The target was a viral protein annotated as a sporulation initiation factor, or possibly one domain of it. The binder was a nanobody of 113 residues, numbered sequentially along its chain rather than by an antibody scheme.

Target sequence: MEKRIREELFNLGILSNRKGYAYIVDIMSNLDSALAIDGEIKKVAEKYGKSKDSIGSAVRNAVKTANHSLEVWKNYDCLTIKGFLTTMYYRTREESANE

Starting nanobody: EVQLVESGGGVVQPGGSLRLSCVASRISYRFYVMAWYRQTPGNQRDWLATIFGQSNTRYADSVKGRFTVSRDNAKNTVYLQMNSLRPEDTALYYCRDLVNNYWGQGTLVTVSS

This is the structural model for those sequences.
């Protein structure tokens, strides 16, 4: 799973030297459901000794600073943190969303 | 701000086809990750298909090859084409916005002889 997440980030042009890169990898690698994103952000915040808001801001910044002209970005319709991570979940998995 | 309304349900014979529609009443600033679910009485809603971006789709194994999800972004409409319908496909069918977690009210599909 982590390999697929890193490949997606590479194709999106999200740079590995961004704090948000490592956070996205950790959030996405441990998700069992798209509905668990907020809970996983909290776990990553605890892991890094940061607030949820700090994790969210770093993710948002990594997304904002990427080159959105790249073709792969056509798959990312909603660029809120939740919209972005939900889209990445479905691009990297075949697992159904649970209620 | 977004209202989801399913339509196109009805009674059909086994082996028949139906096309369901899900209309989103407002255009947001972003594309949606949209999905179809179904529910039988006394059970949780089962995921069937997801569509995101311009043409990316995912399907549950139970419906692969029989159901096709598509969207018309100009109309804010998502479709579920259901072919080779079976009695076990009888259910209330829902569309869902997976980003904002909005549900429609459902449309009933009955497959019976």
């Amino acid at each position: 799973m982590e390999k697929r997440i890193r490949e997606e980030l590479f194709n999106l042009g999200i740079l590995s030297n961004r704090k948000g890169y490592a956070y996205i990898v950790d959030i996405m690698s441990n998700l069992d459901s798209a509905l668990a994103i907020d809970g996983e952000i909290k776990k990553v915040a605890e892991k890094y000794g940061k607030s949820k808001d700090s994790i969210g801001s770093a993710v948002r910044n990594a997304v904002k600073t990427a080159n959105h002209s790249l073709e792969v970005w056509k798959n990312y319709d909603c660029l809120t943190i939740k919209g972005f991570l939900t889209t990445m979940y479905y691009r990297t998995r075949e697992e159904s969303a649970n209620e | 701000e977004v209202q989801l309304v399913e339509s196109g349900g009805g009674v059909v014979q086994p082996g028949g086809s139906l096309r369901l529609s899900c209309v989103a009443s407002r255009i947001s600033y972003r594309f949606y990750v949209m999905a179809w679910y179904r529910q039988t009485p006394g059970n949780q809603r089962d995921w069937l298909a997801t569509i995101f971006g311009q043409s990316n789709t995912r399907y549950a194994d139970s419906v692969k090859g029989r159901f096709t999800v598509s969207r018309d972004n100009a109309k804010n409409t998502v479709y579920l084409q259901m072919n080779s319908l079976r009695p076990e496909d009888t259910a209330l069918y829902y569309c869902r916005d997976l980003v904002n977690n909005y549900w429609g009210q459902g449309t009933l599909v009955t497959v019976s002889s």

The site lay mostly between target Trp73 and the C-terminal Glu99, with helical residues such as Asn75, Thr86, Tyr90 and Arg91, and loop residues such as Tyr76, Asp77 and the acidic tail. All structures and outcomes here were computed, so each change in binding is a prediction and not a measurement. Every edit was made to the incumbent, the best design so far, and compared with it. The starting nanobody had no reliably predicted placement on the target.

## Trial 1: Gly53Glu

Gly53Glu, in CDR2, ranked lower than the starting design and was dropped. Replacing glycine with glutamate adds bulk and charge and restricts the backbone, but neither design was placed with confidence, so no contact could account for the decline.

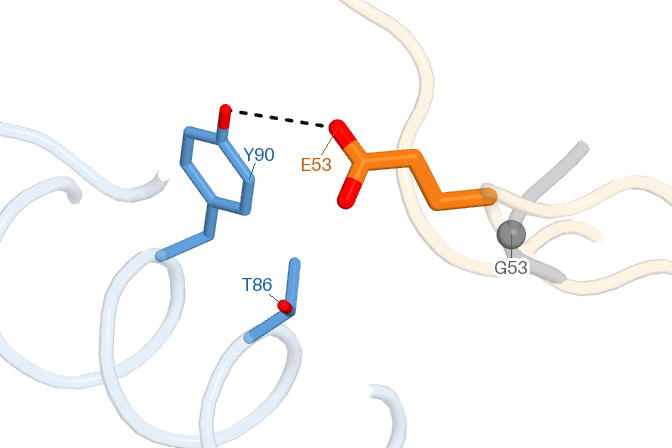
Gly53Glu near target Thr86 and Tyr90, with the old binder laid onto the new pose and the old residue gray, the new orange and the target blue. Here and below, any dashes link polar atoms that lie close in one sampled model; the text goes by what most predictions agree on, which may be fewer bonds.

## Trial 2: Gln54Glu

The neighboring edit, Gln54Glu, also ranked lower. It exchanged a neutral amide in CDR2 for a carboxylate of nearly the same shape. The placement remained uncertain, leaving the result unexplained and the starting design in place.

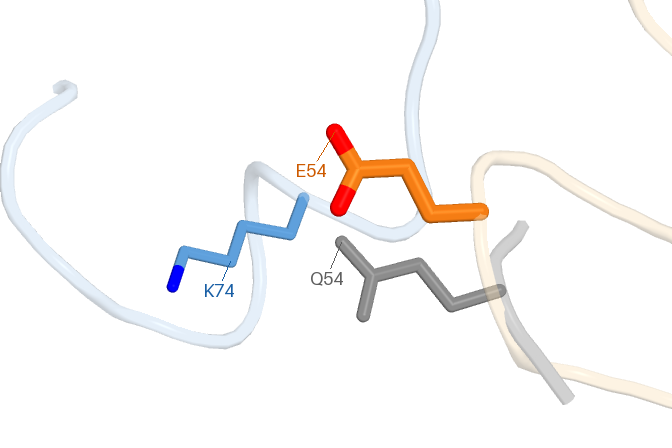
Gln54Glu beside target Lys74.

## Trial 3: Val33Gln/Thr50Trp

Val33Gln/Thr50Trp ranked below the incumbent and was discarded. Two small, branched side chains gave way to a longer polar one in CDR1 and a large aromatic one in CDR2. No dependable interface emerged, and the effects of the two edits could not be separated.

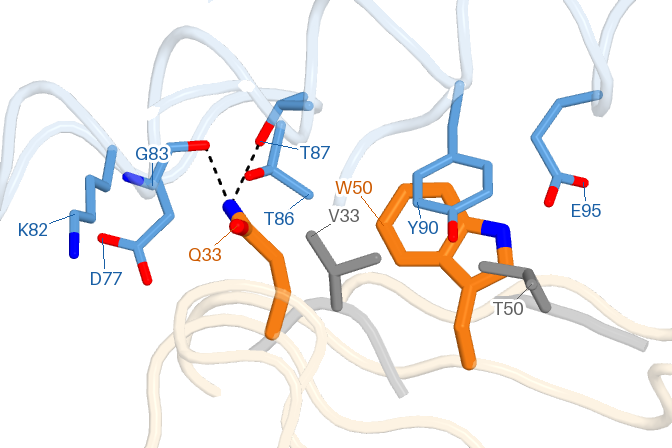
Val33Gln/Thr50Trp with target Asp77, Lys82, Gly83, Thr86, Thr87, Tyr90 and Glu95.

## Trial 4: Tyr32Lys/Arg96Gly

With Tyr32Lys/Arg96Gly, the design ranked lower, and neither edit was kept. The pair put a positive charge into CDR1 while removing one, along with its whole side chain, from CDR3. Without a trustworthy model of the complex, the loss could not be assigned to either.

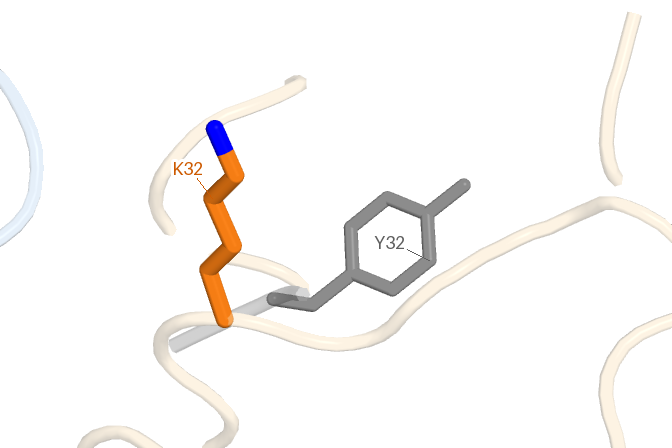
Tyr32Lys, with the old binder laid onto the new pose and no target residue close enough to draw.

## Trial 5: Tyr32His

Tyr32His ranked about level with the incumbent. The tyrosine had no well-defined partner, whereas the smaller histidine ring rested against target Leu79. That contact brought no clear predicted benefit, and the edit was not adopted.

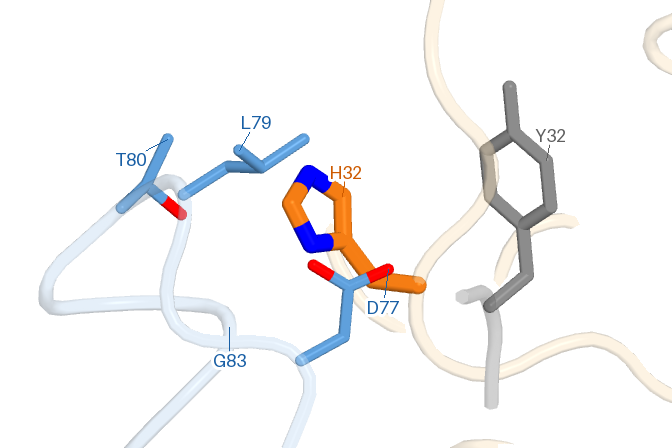
Tyr32His near target Asp77, Leu79, Thr80 and Gly83.

## Trial 6: Asn56Ser/Arg58Lys

Asn56Ser/Arg58Lys ranked higher and became the incumbent. CDR2, previously without a settled position, now made defined contacts. Binder Ser56 lay against target Asn75 and hydrogen-bonded to it, while binder Lys58 hydrogen-bonded to the backbone of target Tyr90 and Arg93.

Those residues lie where a helix gives way to a loop. Carbonyl oxygens at a helix end often lack partners, and a lysine's ammonium group can serve several at once. This plausibly helped locate the binder, although the two edits shared the credit.

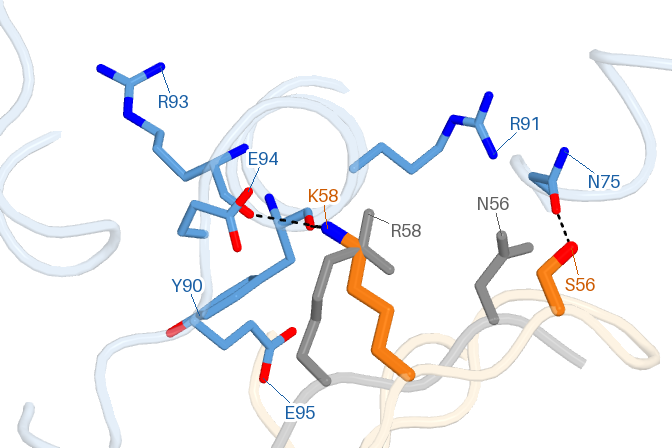
Asn56Ser/Arg58Lys with target Asn75, Tyr90, Arg91, Arg93, Glu94 and Glu95.

## Trial 7: Leu98Ile

Leu98Ile, in CDR3, ranked far lower and was rejected. The leucine had packed against target Tyr90, but with isoleucine the complex could no longer be modelled confidently. The two residues are equally large, and isoleucine differs by branching closer to the backbone. The result suggested that shape mattered here as well as hydrophobicity, either for meeting the tyrosine or for holding the loop's conformation.

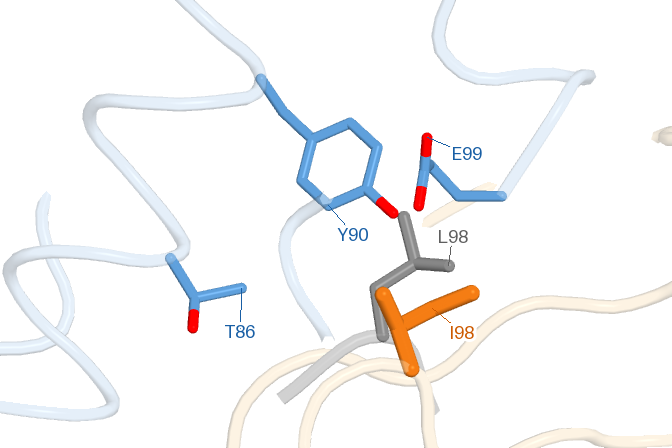
Leu98Ile near target Thr86, Tyr90 and Glu99.

## Trial 8: Arg96Lys

Arg96Lys ranked above the incumbent and was carried forward. The CDR3 arginine had both packed against target Glu99 and formed a salt bridge with it, and the lysine kept only the salt bridge. Meanwhile, the binder's framework closed in on that glutamate: Tyr37 gained a hydrogen bond and packing, and Gln44 gained packing. The slimmer cation may have left room for the target's last residue to settle against the framework while its charge stayed paired.

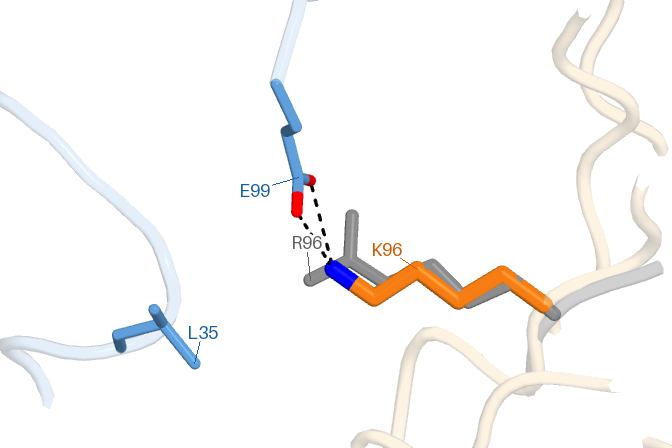
Arg96Lys with target Leu35 and Glu99.

## Trial 9: Gln54Glu

On this new background, Gln54Glu ranked lower and was not retained. The glutamine had leaned on target Lys74, with a hydrogen bond between their backbones. The glutamate only grazed that lysine and formed no salt bridge, despite the opposite charges. Farther away, binder Tyr37 lost its hydrogen bond to target Glu99, and binder Asp46 lost both its hydrogen bond and its packing with target Asn98. The cost may therefore have come from a wider loosening of the interface.

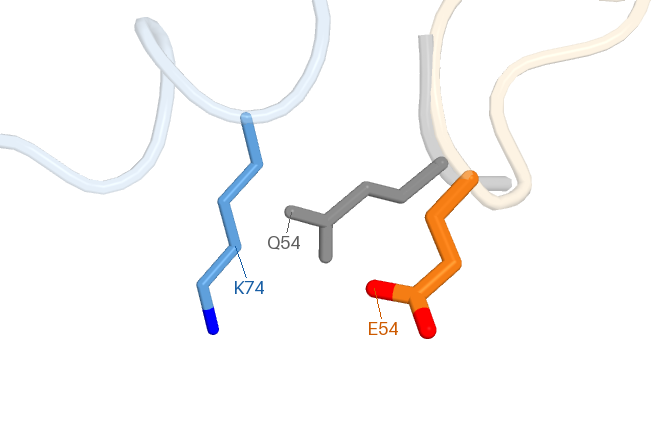
Gln54Glu next to target Lys74.

## Trial 10: Tyr32Lys/Asn101Glu

Tyr32Lys/Asn101Glu ranked higher, and both edits entered the incumbent. Binder Tyr32 had packed against target Asp77 and Cys78. The lysine stayed against Asp77 and added a hydrogen bond to the backbone of target Tyr76. In CDR3, Asn101 had rested on target Leu35, which the glutamate scarcely reached.

The surrounding contacts also changed. Binder Phe52 met target Asn75 and binder Val99 met target Asp77, while binder Gln54 gave up its backbone bond and packing with target Lys74. A flexible cation plausibly suited this acidic loop, but the lysine was never tested alone, and it had been part of a lower-ranked pair in trial 4.

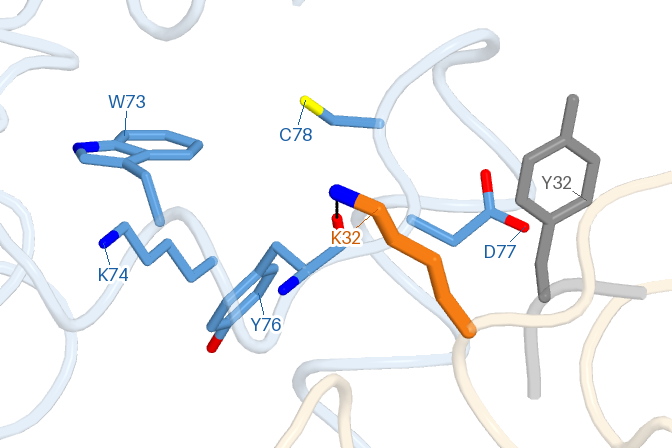
Tyr32Lys with target Trp73, Lys74, Tyr76, Asp77 and Cys78.

## Trial 11: Gln54Glu

This time Gln54Glu left the ranking essentially unchanged, and the incumbent stood. Glutamine and glutamate alike only brushed target Lys74 and Asn75, so there was perhaps little left to lose locally, unlike in trial 9. The hydrogen bond from binder Lys32 to the backbone of target Tyr76 disappeared without an evident penalty.

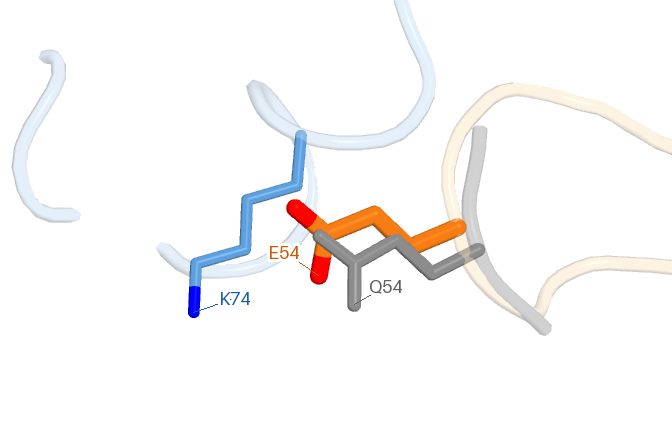
Gln54Glu alongside target Lys74.

## Trial 12: Lys58Tyr

Lys58Tyr ranked far below the incumbent and was set aside. The lysine had been hydrogen-bonding to the backbone of target Tyr90, Arg91 and Arg93, as well as packing against Arg91. With tyrosine, the binder had no reliable placement. A neutral hydroxyl on a rigid ring probably could not replace a charged, flexible donor among these carbonyls. As a lone edit, this gave the clearest evidence for the importance of position 58.

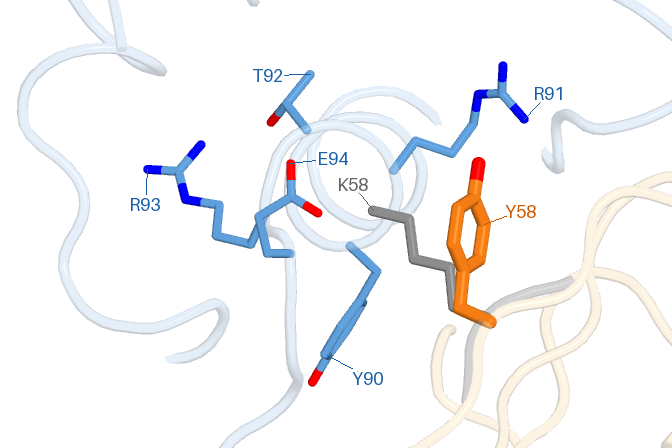
Lys58Tyr laid onto the earlier design's pose, with target Tyr90, Arg91, Thr92, Arg93 and Glu94.

## Trial 13: Gln54Arg/Val99Ala

For Gln54Arg/Val99Ala the ranking was much lower, and the pair was dropped. Binder Gln54 had been marginal to the interface, whereas binder Val99 had packed against target Asp77 and Thr86. The variant's position on the target became uncertain. Alanine may have been too small to keep that packing, or arginine unwelcome near target Lys74, and the trial could not distinguish these possibilities.

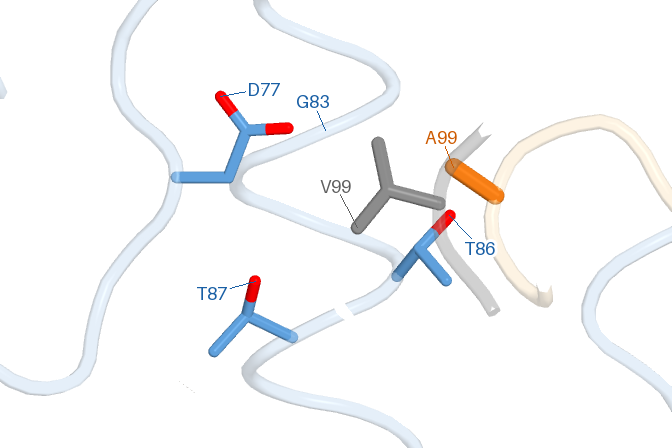
Val99Ala near target Asp77, Gly83, Thr86 and Thr87.

## Trial 14: Lys32Tyr/Lys58Ser

Lys32Tyr/Lys58Ser ranked far lower and was not kept. It removed the binder lysine that met target Tyr76 and Asp77, together with the one at the helix end, and no credible arrangement of the complex remained. Serine is uncharged and probably too short to reach the same carbonyls. That reading agreed with trial 12, although the return to tyrosine at position 32 may have contributed.

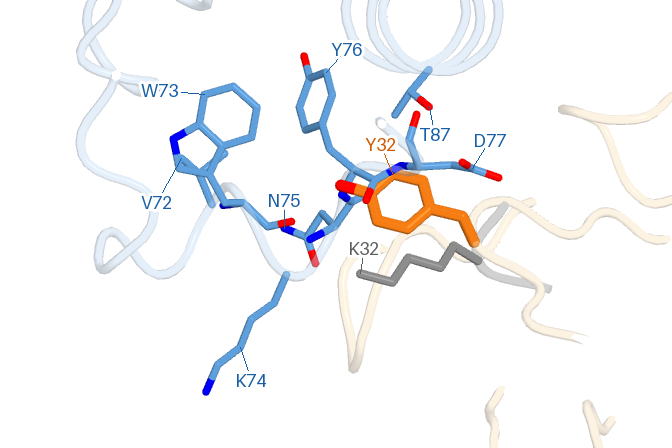
Lys32Tyr laid onto the earlier design's pose, with target Val72, Trp73, Lys74, Asn75, Tyr76, Asp77 and Thr87.

## Trial 15: Phe52Met/Val99Ile

Phe52Met/Val99Ile ranked well below the incumbent, a large drop that left it unadopted. Binder Phe52 had packed against target Asn75, Tyr90 and Arg91, and methionine kept only the last two. At binder position 99, isoleucine retained target Thr86 but traded Asp77 for Gly83.

Binder Gln54 regained its backbone bond and packing with target Lys74 and added a hydrogen bond involving the backbone with target Asn75, while binder Lys32 lost its bond to target Tyr76. The new bonds evidently did not compensate. Losing the flat ring or enlarging the valine could have spoiled the fit, though these modest contact changes did not fully explain the size of the drop.

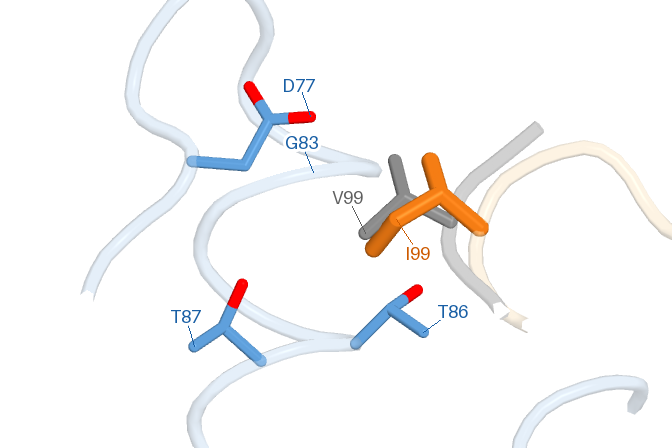
Val99Ile with target Asp77, Gly83, Thr86 and Thr87.

## Trial 16: Phe52Tyr

Phe52Tyr ranked far lower, so phenylalanine stayed. The binder shifted on the target, and the ring left target Asn75, Tyr90 and Arg91 to pack against Lys82, Gly83 and Thr86 and hydrogen-bond to Thr80. Binder Lys32 lost its contacts with target Tyr76 and Asp77, and binder Tyr37 lost its bond to target Glu99. The original niche apparently did not accommodate the added hydroxyl, which found a partner only in a less favorable arrangement.

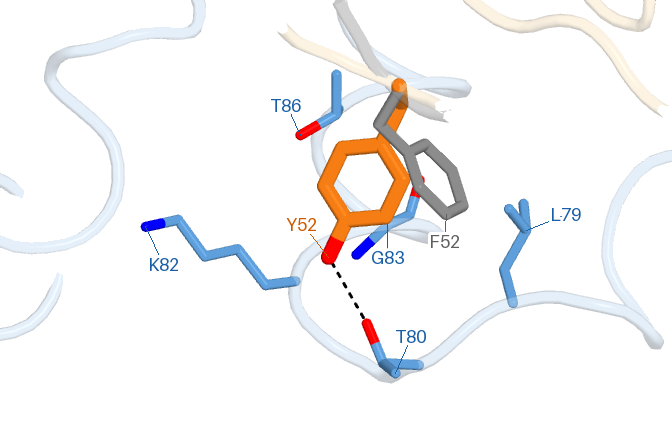
Phe52Tyr with target Leu79, Thr80, Lys82, Gly83 and Thr86, the old binder laid onto the new pose.

## Trial 17: Phe31Leu

Phe31Leu, in CDR1, ranked about the same as the incumbent and did not replace it. Neither side chain touched the target consistently, which probably explained the tolerance. Binder Gln54 recovered its backbone bond and packing with target Lys74 as binder Lys32 lost its bond to target Tyr76, with no clear net effect.

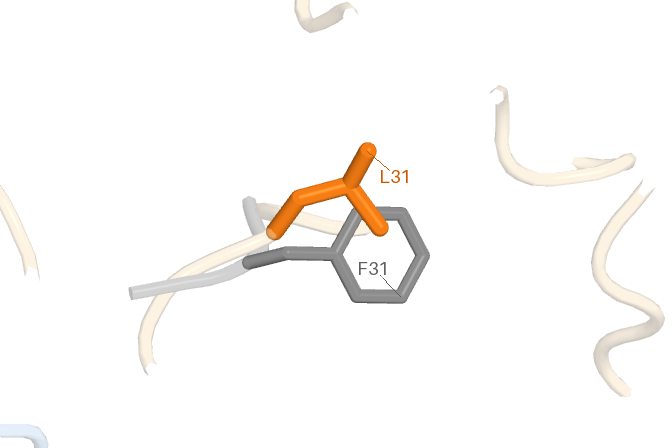
Phe31Leu, with no target residue close enough to draw.

## The final design and the target's preferences

The best design was the incumbent from trial 10, carrying Tyr32Lys/Asn56Ser/Arg58Lys/Arg96Lys/Asn101Glu. It ranked far higher than the start, and its interface was predicted with moderate confidence.

Final sequence: EVQLVESGGGVVQPGGSLRLSCVASRISYRFKVMAWYRQTPGNQRDWLATIFGQSSTKYADSVKGRFTVSRDNAKNTVYLQMNSLRPEDTALYYCKDLVNEYWGQGTLVTVSS

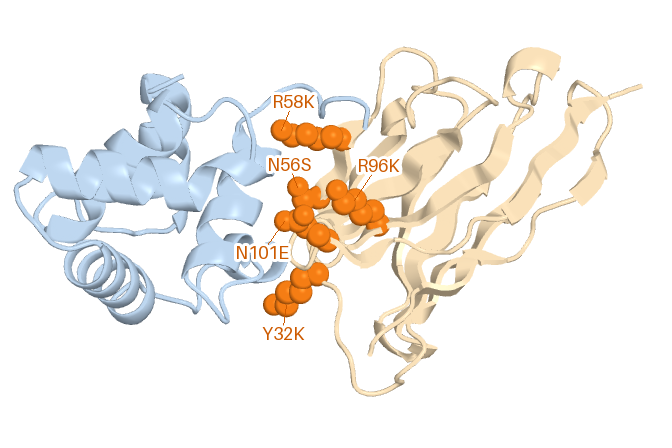
The whole final complex, with the target pale blue, the binder pale orange and side chains that differ from the start as orange spheres.

At the target's helix end, the predictions favored a flexible, positively charged donor, binder Lys58, facing the backbone of Tyr90, Arg91 and Arg93. Nearby, the small binder Ser56 ended up hydrogen-bonded to target Arg91. Around target Tyr90, the preference was for precisely shaped nonpolar residues, binder Phe52 and Leu98. Binder Val99 packed against target Asp77 and Thr86, binder Val33 against Thr87, and binder Lys32 against Asp77, though none of the three was changed alone in this interface.

At the tail, the predictions favored lysine over arginine at binder position 96 as the partner of target Glu99. Framework residues Tyr37, Gln44, Arg45 and Trp103 surrounded that glutamate, while binder Asp46 and Trp47 held the preceding tail residues. Binder Asp61 lay close to the like-charged target Glu95, a possible liability that went untested.

The predictions argued against losing the lysine at binder position 58, adding a hydroxyl at 52 or moving the branch at 98. Resizing Val99 also accompanied large losses, though only in paired edits. Glutamate at 54 never helped despite the nearby target Lys74, and leucine at 31 made little difference. Overall, the predictions favored keeping the central packing intact, with lysines placed to meet backbone carbonyls and the acidic tail.